Designing a minibinder for a Nocardioides response regulator

The target is a DNA-binding NarL/FixJ family response regulator from Nocardioides, or possibly one domain of it.

Target sequence: MATATIPAQPIQLTRTPEPATVPGRREVKLTPREADVLTLLAMGRSNAEIAEELFVSICTVKSHVRRLLTKMNRRDRLQLVVTAYTSGFMGERAVAPRPQHACHCAA

Starting binder: NKNKKKYKKYIRYIEELYEKIKDPRLRRIFGRLLEVLRRIIEDNDDDEDDEIIIETLEEVLKYIKKLIKKKKKK

Structure prediction before any mutation:
Amino acid sequence: MATATIPAQPIQLTRTPEPATVPGRREVKLTPREADVLTLLAMGRSNAEIAEELFVSICTVKSHVRRLLTKMNRRDRLQLVVTAYTSGFMGERAVAPRPQHACHCAA
Amino acid sequence: NKNKKKYKKYIRYIEELYEKIKDPRLRRIFGRLLEVLRRIIEDNDDDEDDEIIIETLEEVLKYIKKLIKKKKKK
Repeated sequence: MATATIPAQPIQLTRTPEPATVPGRREVKLTPREADVLTLLAMGRSNAEIAEELFVSICTVKSHVRRLLTKMNRRDRLQLVVTAYTSGFMGERAVAPRPQHACHCAA
Repeated sequence: NKNKKKYKKYIRYIEELYEKIKDPRLRRIFGRLLEVLRRIIEDNDDDEDDEIIIETLEEVLKYIKKLIKKKKKK
């Protein structure tokens, strides 16, 4: 559970300084921020929710999404989400307890 | 809206396959994926061409079929 590159970062939304790798076809390397964004996307967060969670602007979130699209060779947000699940990136992350009710304005 | 009808048909098929998944862990994972897929398609935040979205839904179908086959080992 403690392996950030594997699944140990149980969708805590706290940034880890560890480089994140998307397992699968081509060892895609994500920055910690990109991994955070991808995780939140796959959890169903909107860009606004992601911006709040990460304390950045919505424009910054969109920039991260575009970088993810390039790195993962995907064309839209839907494909990113699917790839997060099919590559195994979300495997253990998706099963971790999730504070869906965690208040974004408080956190 | 015509794009949304195509997507809903694929979503429905994916849901049918999802119901065949008995592993609680996998059901949780794909339940979340399905919820996210429906939300993205309804919101149109990154609405692209039909072909891209259809290709993505087909990837999901293929992946779920793989998961169902893995359950046969179990």

Nothing here was measured in a lab: structures and binding outcomes alike are computational predictions.

Candidate 1 made the changes R32K+V36R+D46S+E55N. In the binder's second helix, Val36 had rested against the target's Met43, Gly44 and Val81, while Arg32 grazed Tyr85 and nearby residues. Asp46 had no lasting contact, and Glu55 only brushed the target's Gln79. The variant was predicted to perform worse than the starting design, which remained the working design. No reliable complex emerged, perhaps because a long, charged arginine fitted poorly into valine's small, largely nonpolar site.

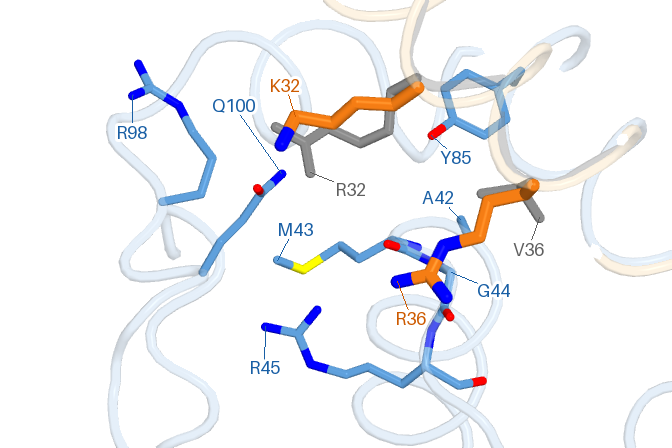
V36R and R32K, laid onto the earlier pose near the target's Met43, Gly44 and Tyr85, with old side chains gray, new ones orange and target residues blue. Throughout, dashed lines are the polar contacts of just the one model drawn; the discussion ignores those that don't recur across predictions.

Candidate 2 tried R32A+D46S+E55S+Y63F. Alongside three peripheral residues, it replaced the third helix's Tyr63, which touched the target's Tyr85 and Thr86 and hydrogen-bonded to the Tyr85 backbone. Modelled with the target, it seemed no different as a binder and was set aside. Ala32 settled against the target's Tyr85, while Phe63 lost steady contact, suggesting that the tyrosine's hydrogen bond was dispensable here.

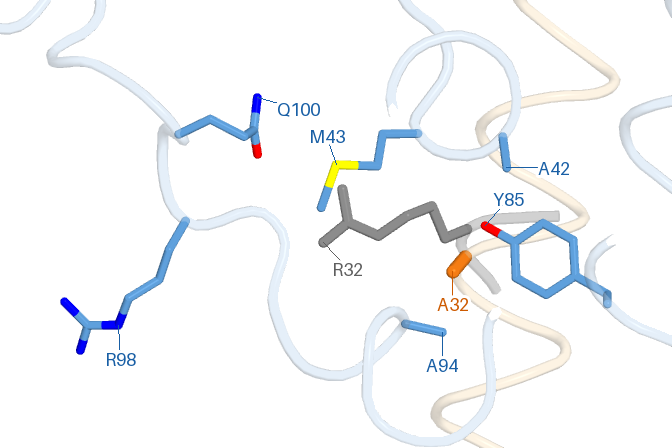
R32A beside the target's Ala42, Met43, Tyr85 and Ala94.

Candidate 3 combined R28E+I29Y+L33S+E59Q. Ile29 and Leu33 had flanked the target's Tyr85, also reaching its Val95 and Val82, respectively. Arg28 grazed the target's Ala94 and Val95, and Glu59 formed a salt bridge with its Arg74. The prediction came out worse than for the working design, with no dependable binding geometry. Losing leucine's nonpolar bulk or glutamate's charge could explain this.

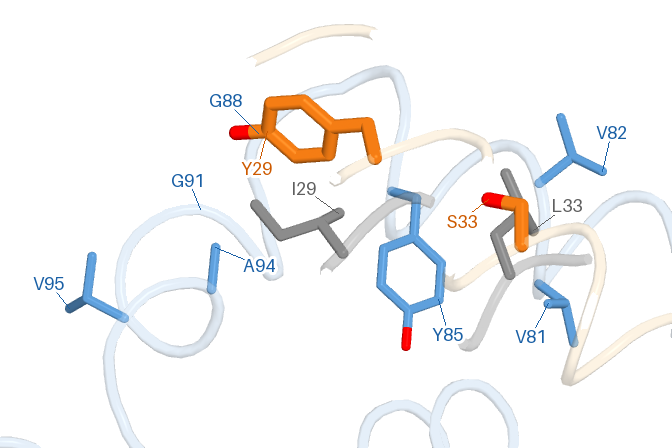
I29Y and L33S near the target's Val82, Tyr85 and Val95.

Candidate 4 carried I40T+D43L+K66R. Only Ile40, late in the second helix, had held a steady contact, with the target's Leu78. Against the target, the variant was predicted to perform on par with the working design and was not kept. Thr40 still met Leu78, probably because threonine retains a branched shape and a methyl group. Leu43 and Arg66 found no partners, and Ile29 slipped off the target's Gly91.

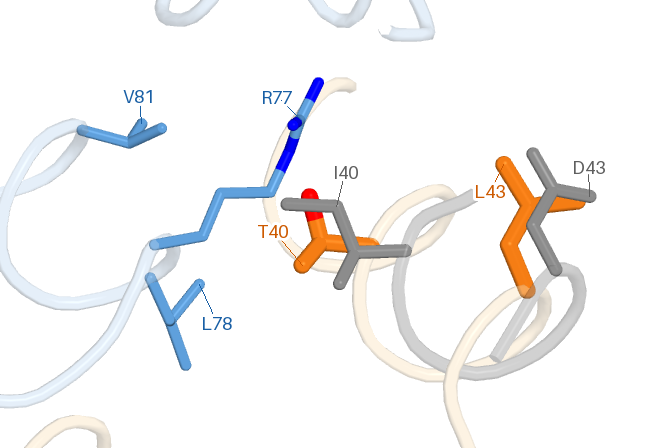
I40T and D43L with the target's Arg77, Leu78 and Val81.

Candidate 5 used just I40T+K66R, again replacing the isoleucine against the target's Leu78 and a lysine with no lasting contact. In the modelled complex it seemed to bind about as well as the working design, which stayed. Thr40 again held the contact. Comparison with candidate 4 showed that D43L had made no clear difference in this setting.

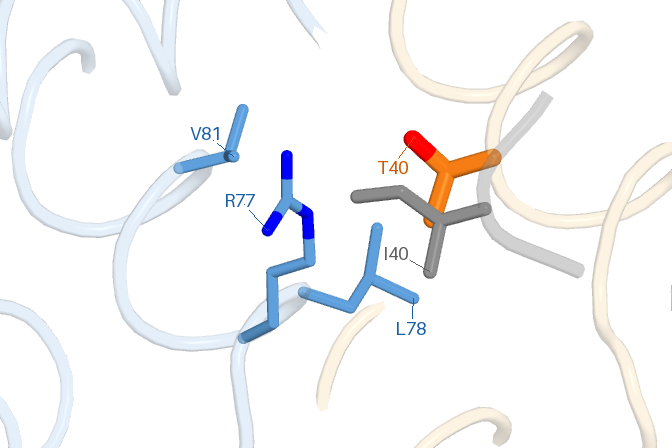
I40T next to the target's Arg77, Leu78 and Val81.

Candidate 6 introduced R25K+D46A+T56W. Thr56, in the third helix, had nestled among the target's Leu78, Gln79 and Val82. Arg25 lay against the target's Val95, and the loop residue Asp46 had no regular partner. The computed verdict was worse than the working design, and no convincing complex formed. Crowding seems a likely cause, since tryptophan needs far more room than threonine.

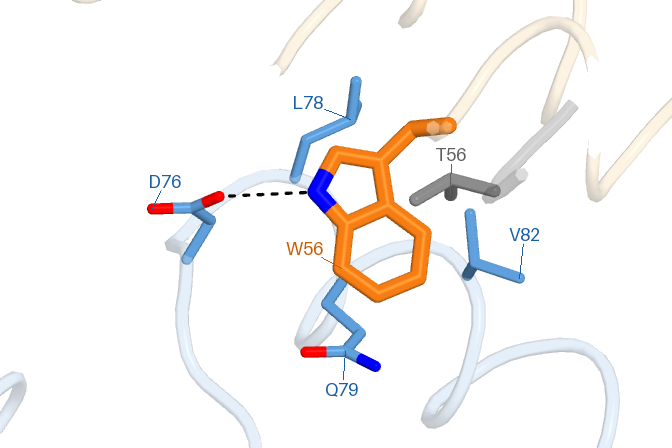
T56W among the target's Leu78, Gln79 and Val82.

Candidate 7 tried R28E+I29E+L33Y+E59L. These replaced the arginine grazing the target's Val95, the nonpolar pair around its Tyr85, and the glutamate paired with its Arg74. It was predicted to perform worse than the working design, and its placement on the target was uncertain. Charge on a greasy patch, extra bulk at position 33 and a missing salt bridge were all plausible causes.

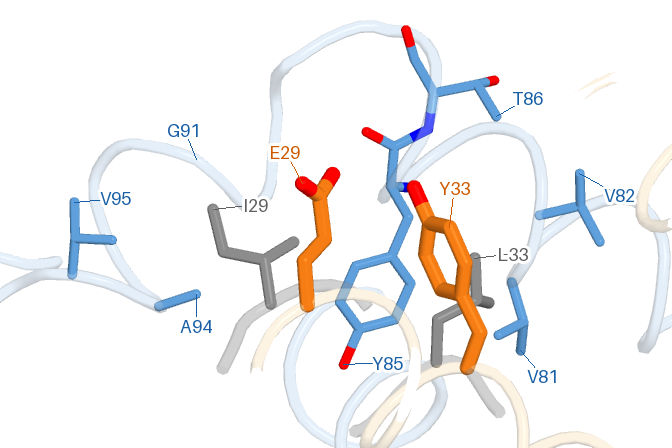
L33Y and I29E near the target's Val82, Tyr85 and Ala94.

Candidate 8 made I14L+I29Y+I53T+K66R. Ile29 had touched the target's Tyr85, Gly91, Ala94 and Val95, and Ile53 its Leu78. The other two had no steady contacts. As modelled, the variant seemed no stronger or weaker than the working design and was dropped. The binder shifted: Tyr29 lay against the target's Tyr85 and hydrogen-bonded to its backbone, while Thr53's backbone bonded to the target's Asp76. Leu33 and Thr56 lost the target's Val82, so gains and losses may have cancelled. Position 29 could evidently house a ring.

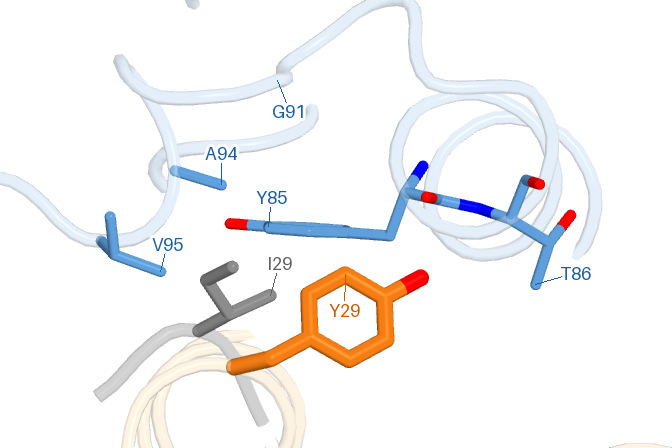
I29Y beside the target's Tyr85, Gly91 and Val95.

Candidate 9 combined I29F+V36T+I40T+D45E. Along the second helix, Ile29 had met the target's Tyr85 patch, Val36 its Met43, Gly44 and Val81, and Ile40 its Leu78. Asp45, in the following loop, had no stable contact. The prediction was better, making this the new working design. Phe29 covered the target's Tyr85, Ala94 and Val95. Thr36 kept Val81 and hydrogen-bonded to the target's Ala42 backbone, while Thr40 reached its Arg77 and Leu78. An aromatic surface and a valine-sized hydrogen bonder may both have helped, though neither was tested alone.

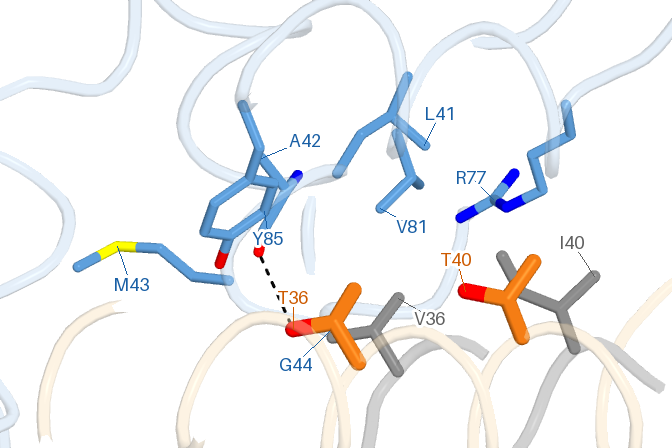
V36T and I40T near the target's Ala42, Arg77 and Val81.

Candidate 10 carried R25K+R32Y. In the working design, Arg25 now formed a salt bridge with the target's Glu92, and Arg32 leaned on its Tyr85 while hydrogen-bonding to its Ala96 backbone. The variant was predicted to perform worse and was discarded. The binder moved, Lys25 held no steady contact, and Tyr32 rested on the target's Ala94 instead. Arginine's reach and broad hydrogen-bonding tip probably suited this stretch better.

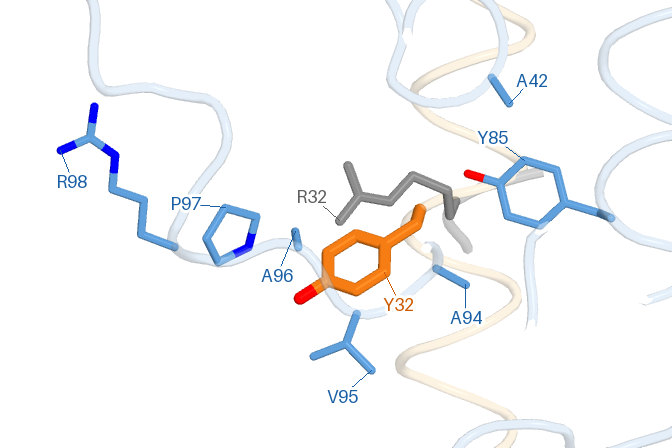
R32Y beside the target's Tyr85, Ala94 and Ala96.

Candidate 11 introduced F29Q+R32P+E45D+Y63H. Phe29 and Arg32 had both pressed on the target's Tyr85, Tyr63 touched its Thr86, and Glu45 had no settled partner. Modelled with the target, this seemed a far weaker binder than the working design, with no trustworthy pose. Proline tends to disrupt helices, and glutamine would supply less nonpolar surface than phenylalanine, so either could have contributed.

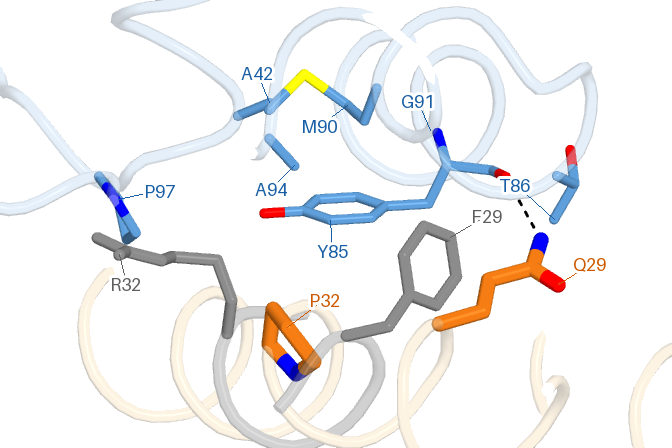
R32P and F29Q near the target's Tyr85, Ala94 and Pro97.

Candidate 12 tried L33I+L37Y, replacing second-helix leucines that lay against the target's Tyr85 and Leu78, respectively. The computed result was far worse than the working design, and no clear binding arrangement appeared. Both replacements offered nonpolar surface, so shape was probably the problem: isoleucine branches closer to the backbone, and tyrosine is much larger.

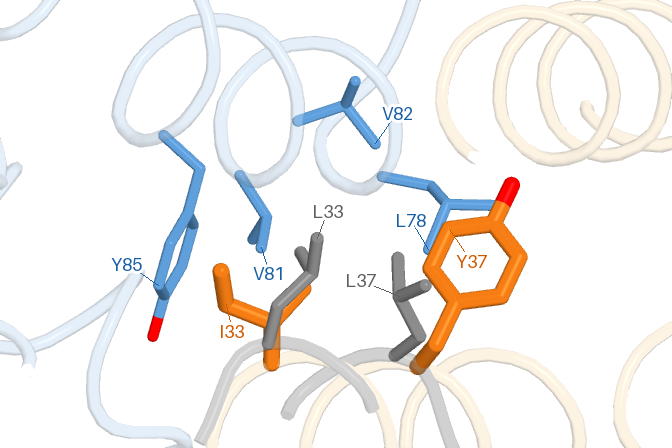
L33I and L37Y, laid onto the earlier pose by the target's Leu78, Val82 and Tyr85.

Candidate 13 made D47G+E48L+K74Q, two changes in the loop between the second and third helices and one at the binder's end. None of the old residues held a steady contact in the working design. The variant was predicted to perform far better and became the working design. Leu48 rested on the target's Asp76, and the unchanged Glu45 now touched its Ser46 and Asn47, hydrogen-bonding to the Asn47 backbone. Removing negative charge near Asp76 and adding glycine's flexibility may have let the loop settle, though individual effects were unresolved.

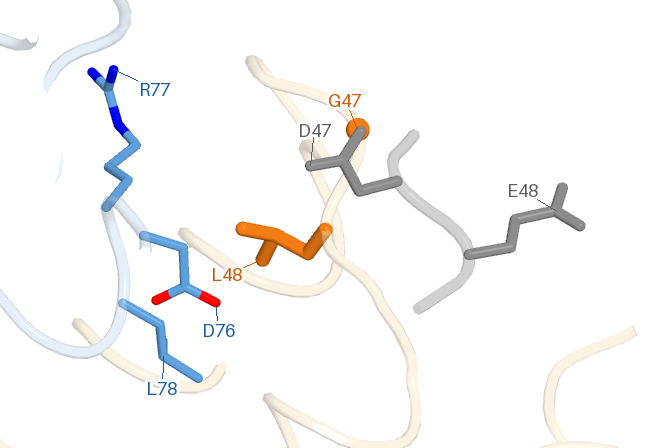
E48L and D47G near the target's Asp76, Arg77 and Leu78, with the old binder laid onto the new pose.

Candidate 14 combined L37W+E59L+Y63I. Leu37 had contacted the target's Leu78, Glu59 its Arg74 through a salt bridge, and Tyr63 its Thr86. In the model it seemed a much weaker binder than the working design and could not be placed reliably. Another large ring at position 37 and the loss of the charge pair were both suspects.

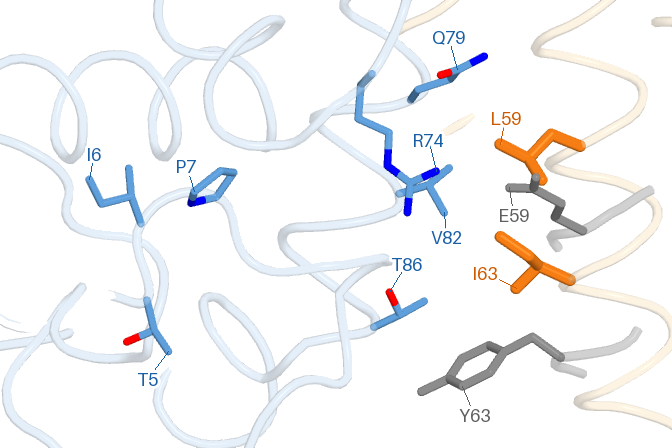
Y63I and E59L near the target's Arg74, Val82 and Thr86.

Candidate 15 carried N3Y+K5R+R32A+K66R. Only Arg32 had been engaged, touching the target's Tyr85 and Ala94 and hydrogen-bonding to the backbone of its Arg93 and Ala96, despite the like charge of its Arg98 nearby. The prediction fell below the working design. Ala32 kept only Tyr85, and Arg25 lost the target's Val95. R32A had been tolerated in candidate 2, perhaps because the arginine then had no such hydrogen bonds to lose.

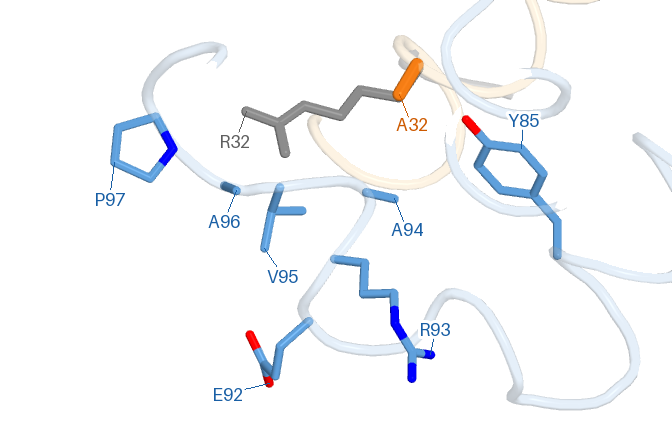
R32A beside the target's Tyr85, Arg93, Ala94 and Ala96.

Candidate 16 introduced E35Q+T40F+E45L+T56F. Both threonines had touched the target's Leu78, with Thr56 also hydrogen-bonding to its Gln79. Glu45 bonded to the target's Asn47, while Glu35 had no steady contact. The variant was predicted to perform far worse than the working design, leaving no credible complex. The rings may have crowded Leu78, and neither Leu45 nor Phe56 could supply side-chain hydrogen bonds.

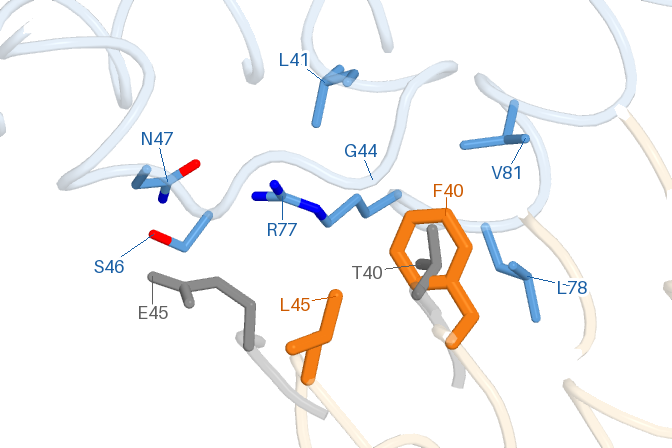
T40F and E45L near the target's Asn47, Arg77 and Leu78.

Candidate 17 tried R32E+L37Q. Arg32 had bonded to the target's backbone at Arg93 and Ala96, and Leu37 lay against its Leu78. As modelled, it seemed a far weaker binder than the working design, with no well-defined pose. Glutamate might complement the target's Arg98, but it cannot donate arginine's hydrogen bonds, and glutamine probably made a poor partner for Leu78.

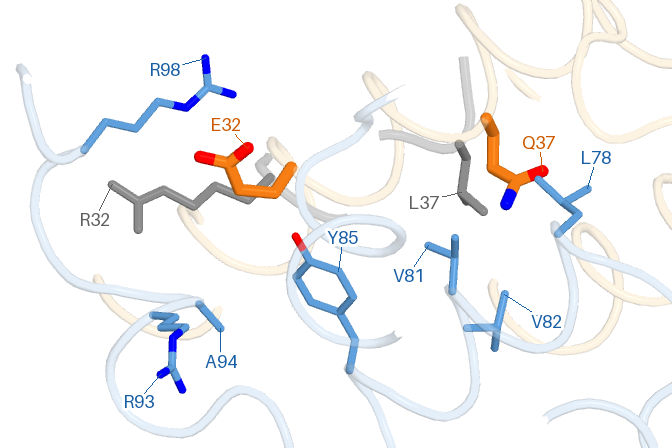
R32E and L37Q, laid onto the earlier pose near the target's Leu78, Tyr85 and Arg98.

Candidate 18 made D43L+K70E, in the second and third helices, where neither old residue had a lasting target contact. The computed result was better than the working design, and both changes were kept. Leu43 met the target's Ser46, while Glu70 found no partner. D43L had made no clear difference in candidate 4, so intervening changes may have brought Ser46 within reach, although K70E could also have contributed.

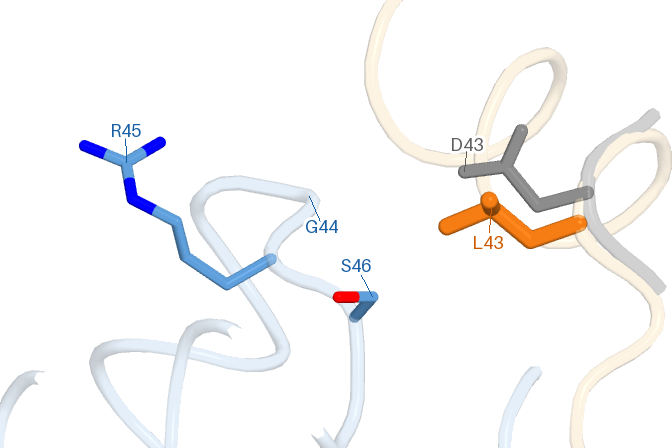
D43L beside the target's Gly44, Arg45 and Ser46.

Candidate 18 was the best design overall, carrying forward the changes from candidates 9 and 13. It was predicted to bind far better than the starting design, with a confidently modelled interface.

Final binder: NKNKKKYKKYIRYIEELYEKIKDPRLRRFFGRLLETLRRTIELNEDGLDDEIIIETLEEVLKYIKKLIKEKKKQ

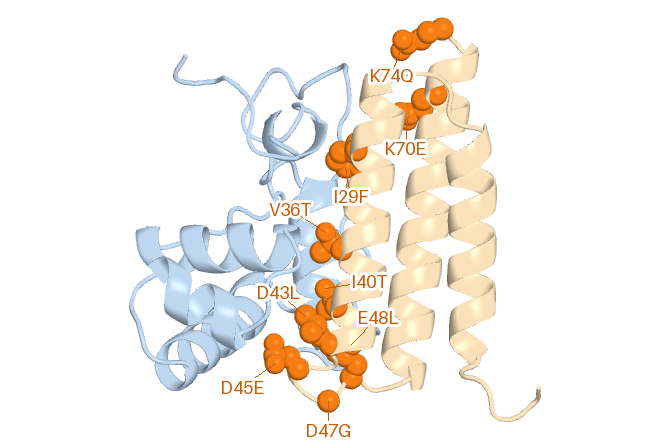
The final complex, with the target pale blue, the binder pale orange and side chains that differ from the start shown as orange spheres.

The predictions favor a closely fitted nonpolar core, though changes came in groups and single-position preferences remain inferences. The target's Tyr85 is covered by the binder's Phe29 and Leu33, and its Leu78 by Leu37, Ile41 and Ile53. Small threonines suit binder positions 36, 40 and 56, with Thr36 hydrogen-bonding to the target's Ala42 backbone and Thr56 to its Gln79.

Around that core, the models favor binder arginines at 25, 28 and 32 to engage the target from Glu92 to Arg98, and Glu59 to pair with its Arg74. In and beside the binder's loop, they favor Leu43 against the target's Ser46, Glu45 at its Asn47, Asp46 paired with its Arg77, and a flexible Gly47 followed by Leu48 against its Asp76.

They argue against large rings at binder positions 37, 40 and 56, arginine at 36, glutamate or glutamine at 29, and proline within the second helix. Every candidate that replaced Leu33, Leu37 or Glu59 was predicted to fare worse, as was every one that replaced Arg32 once it had its backbone hydrogen bonds.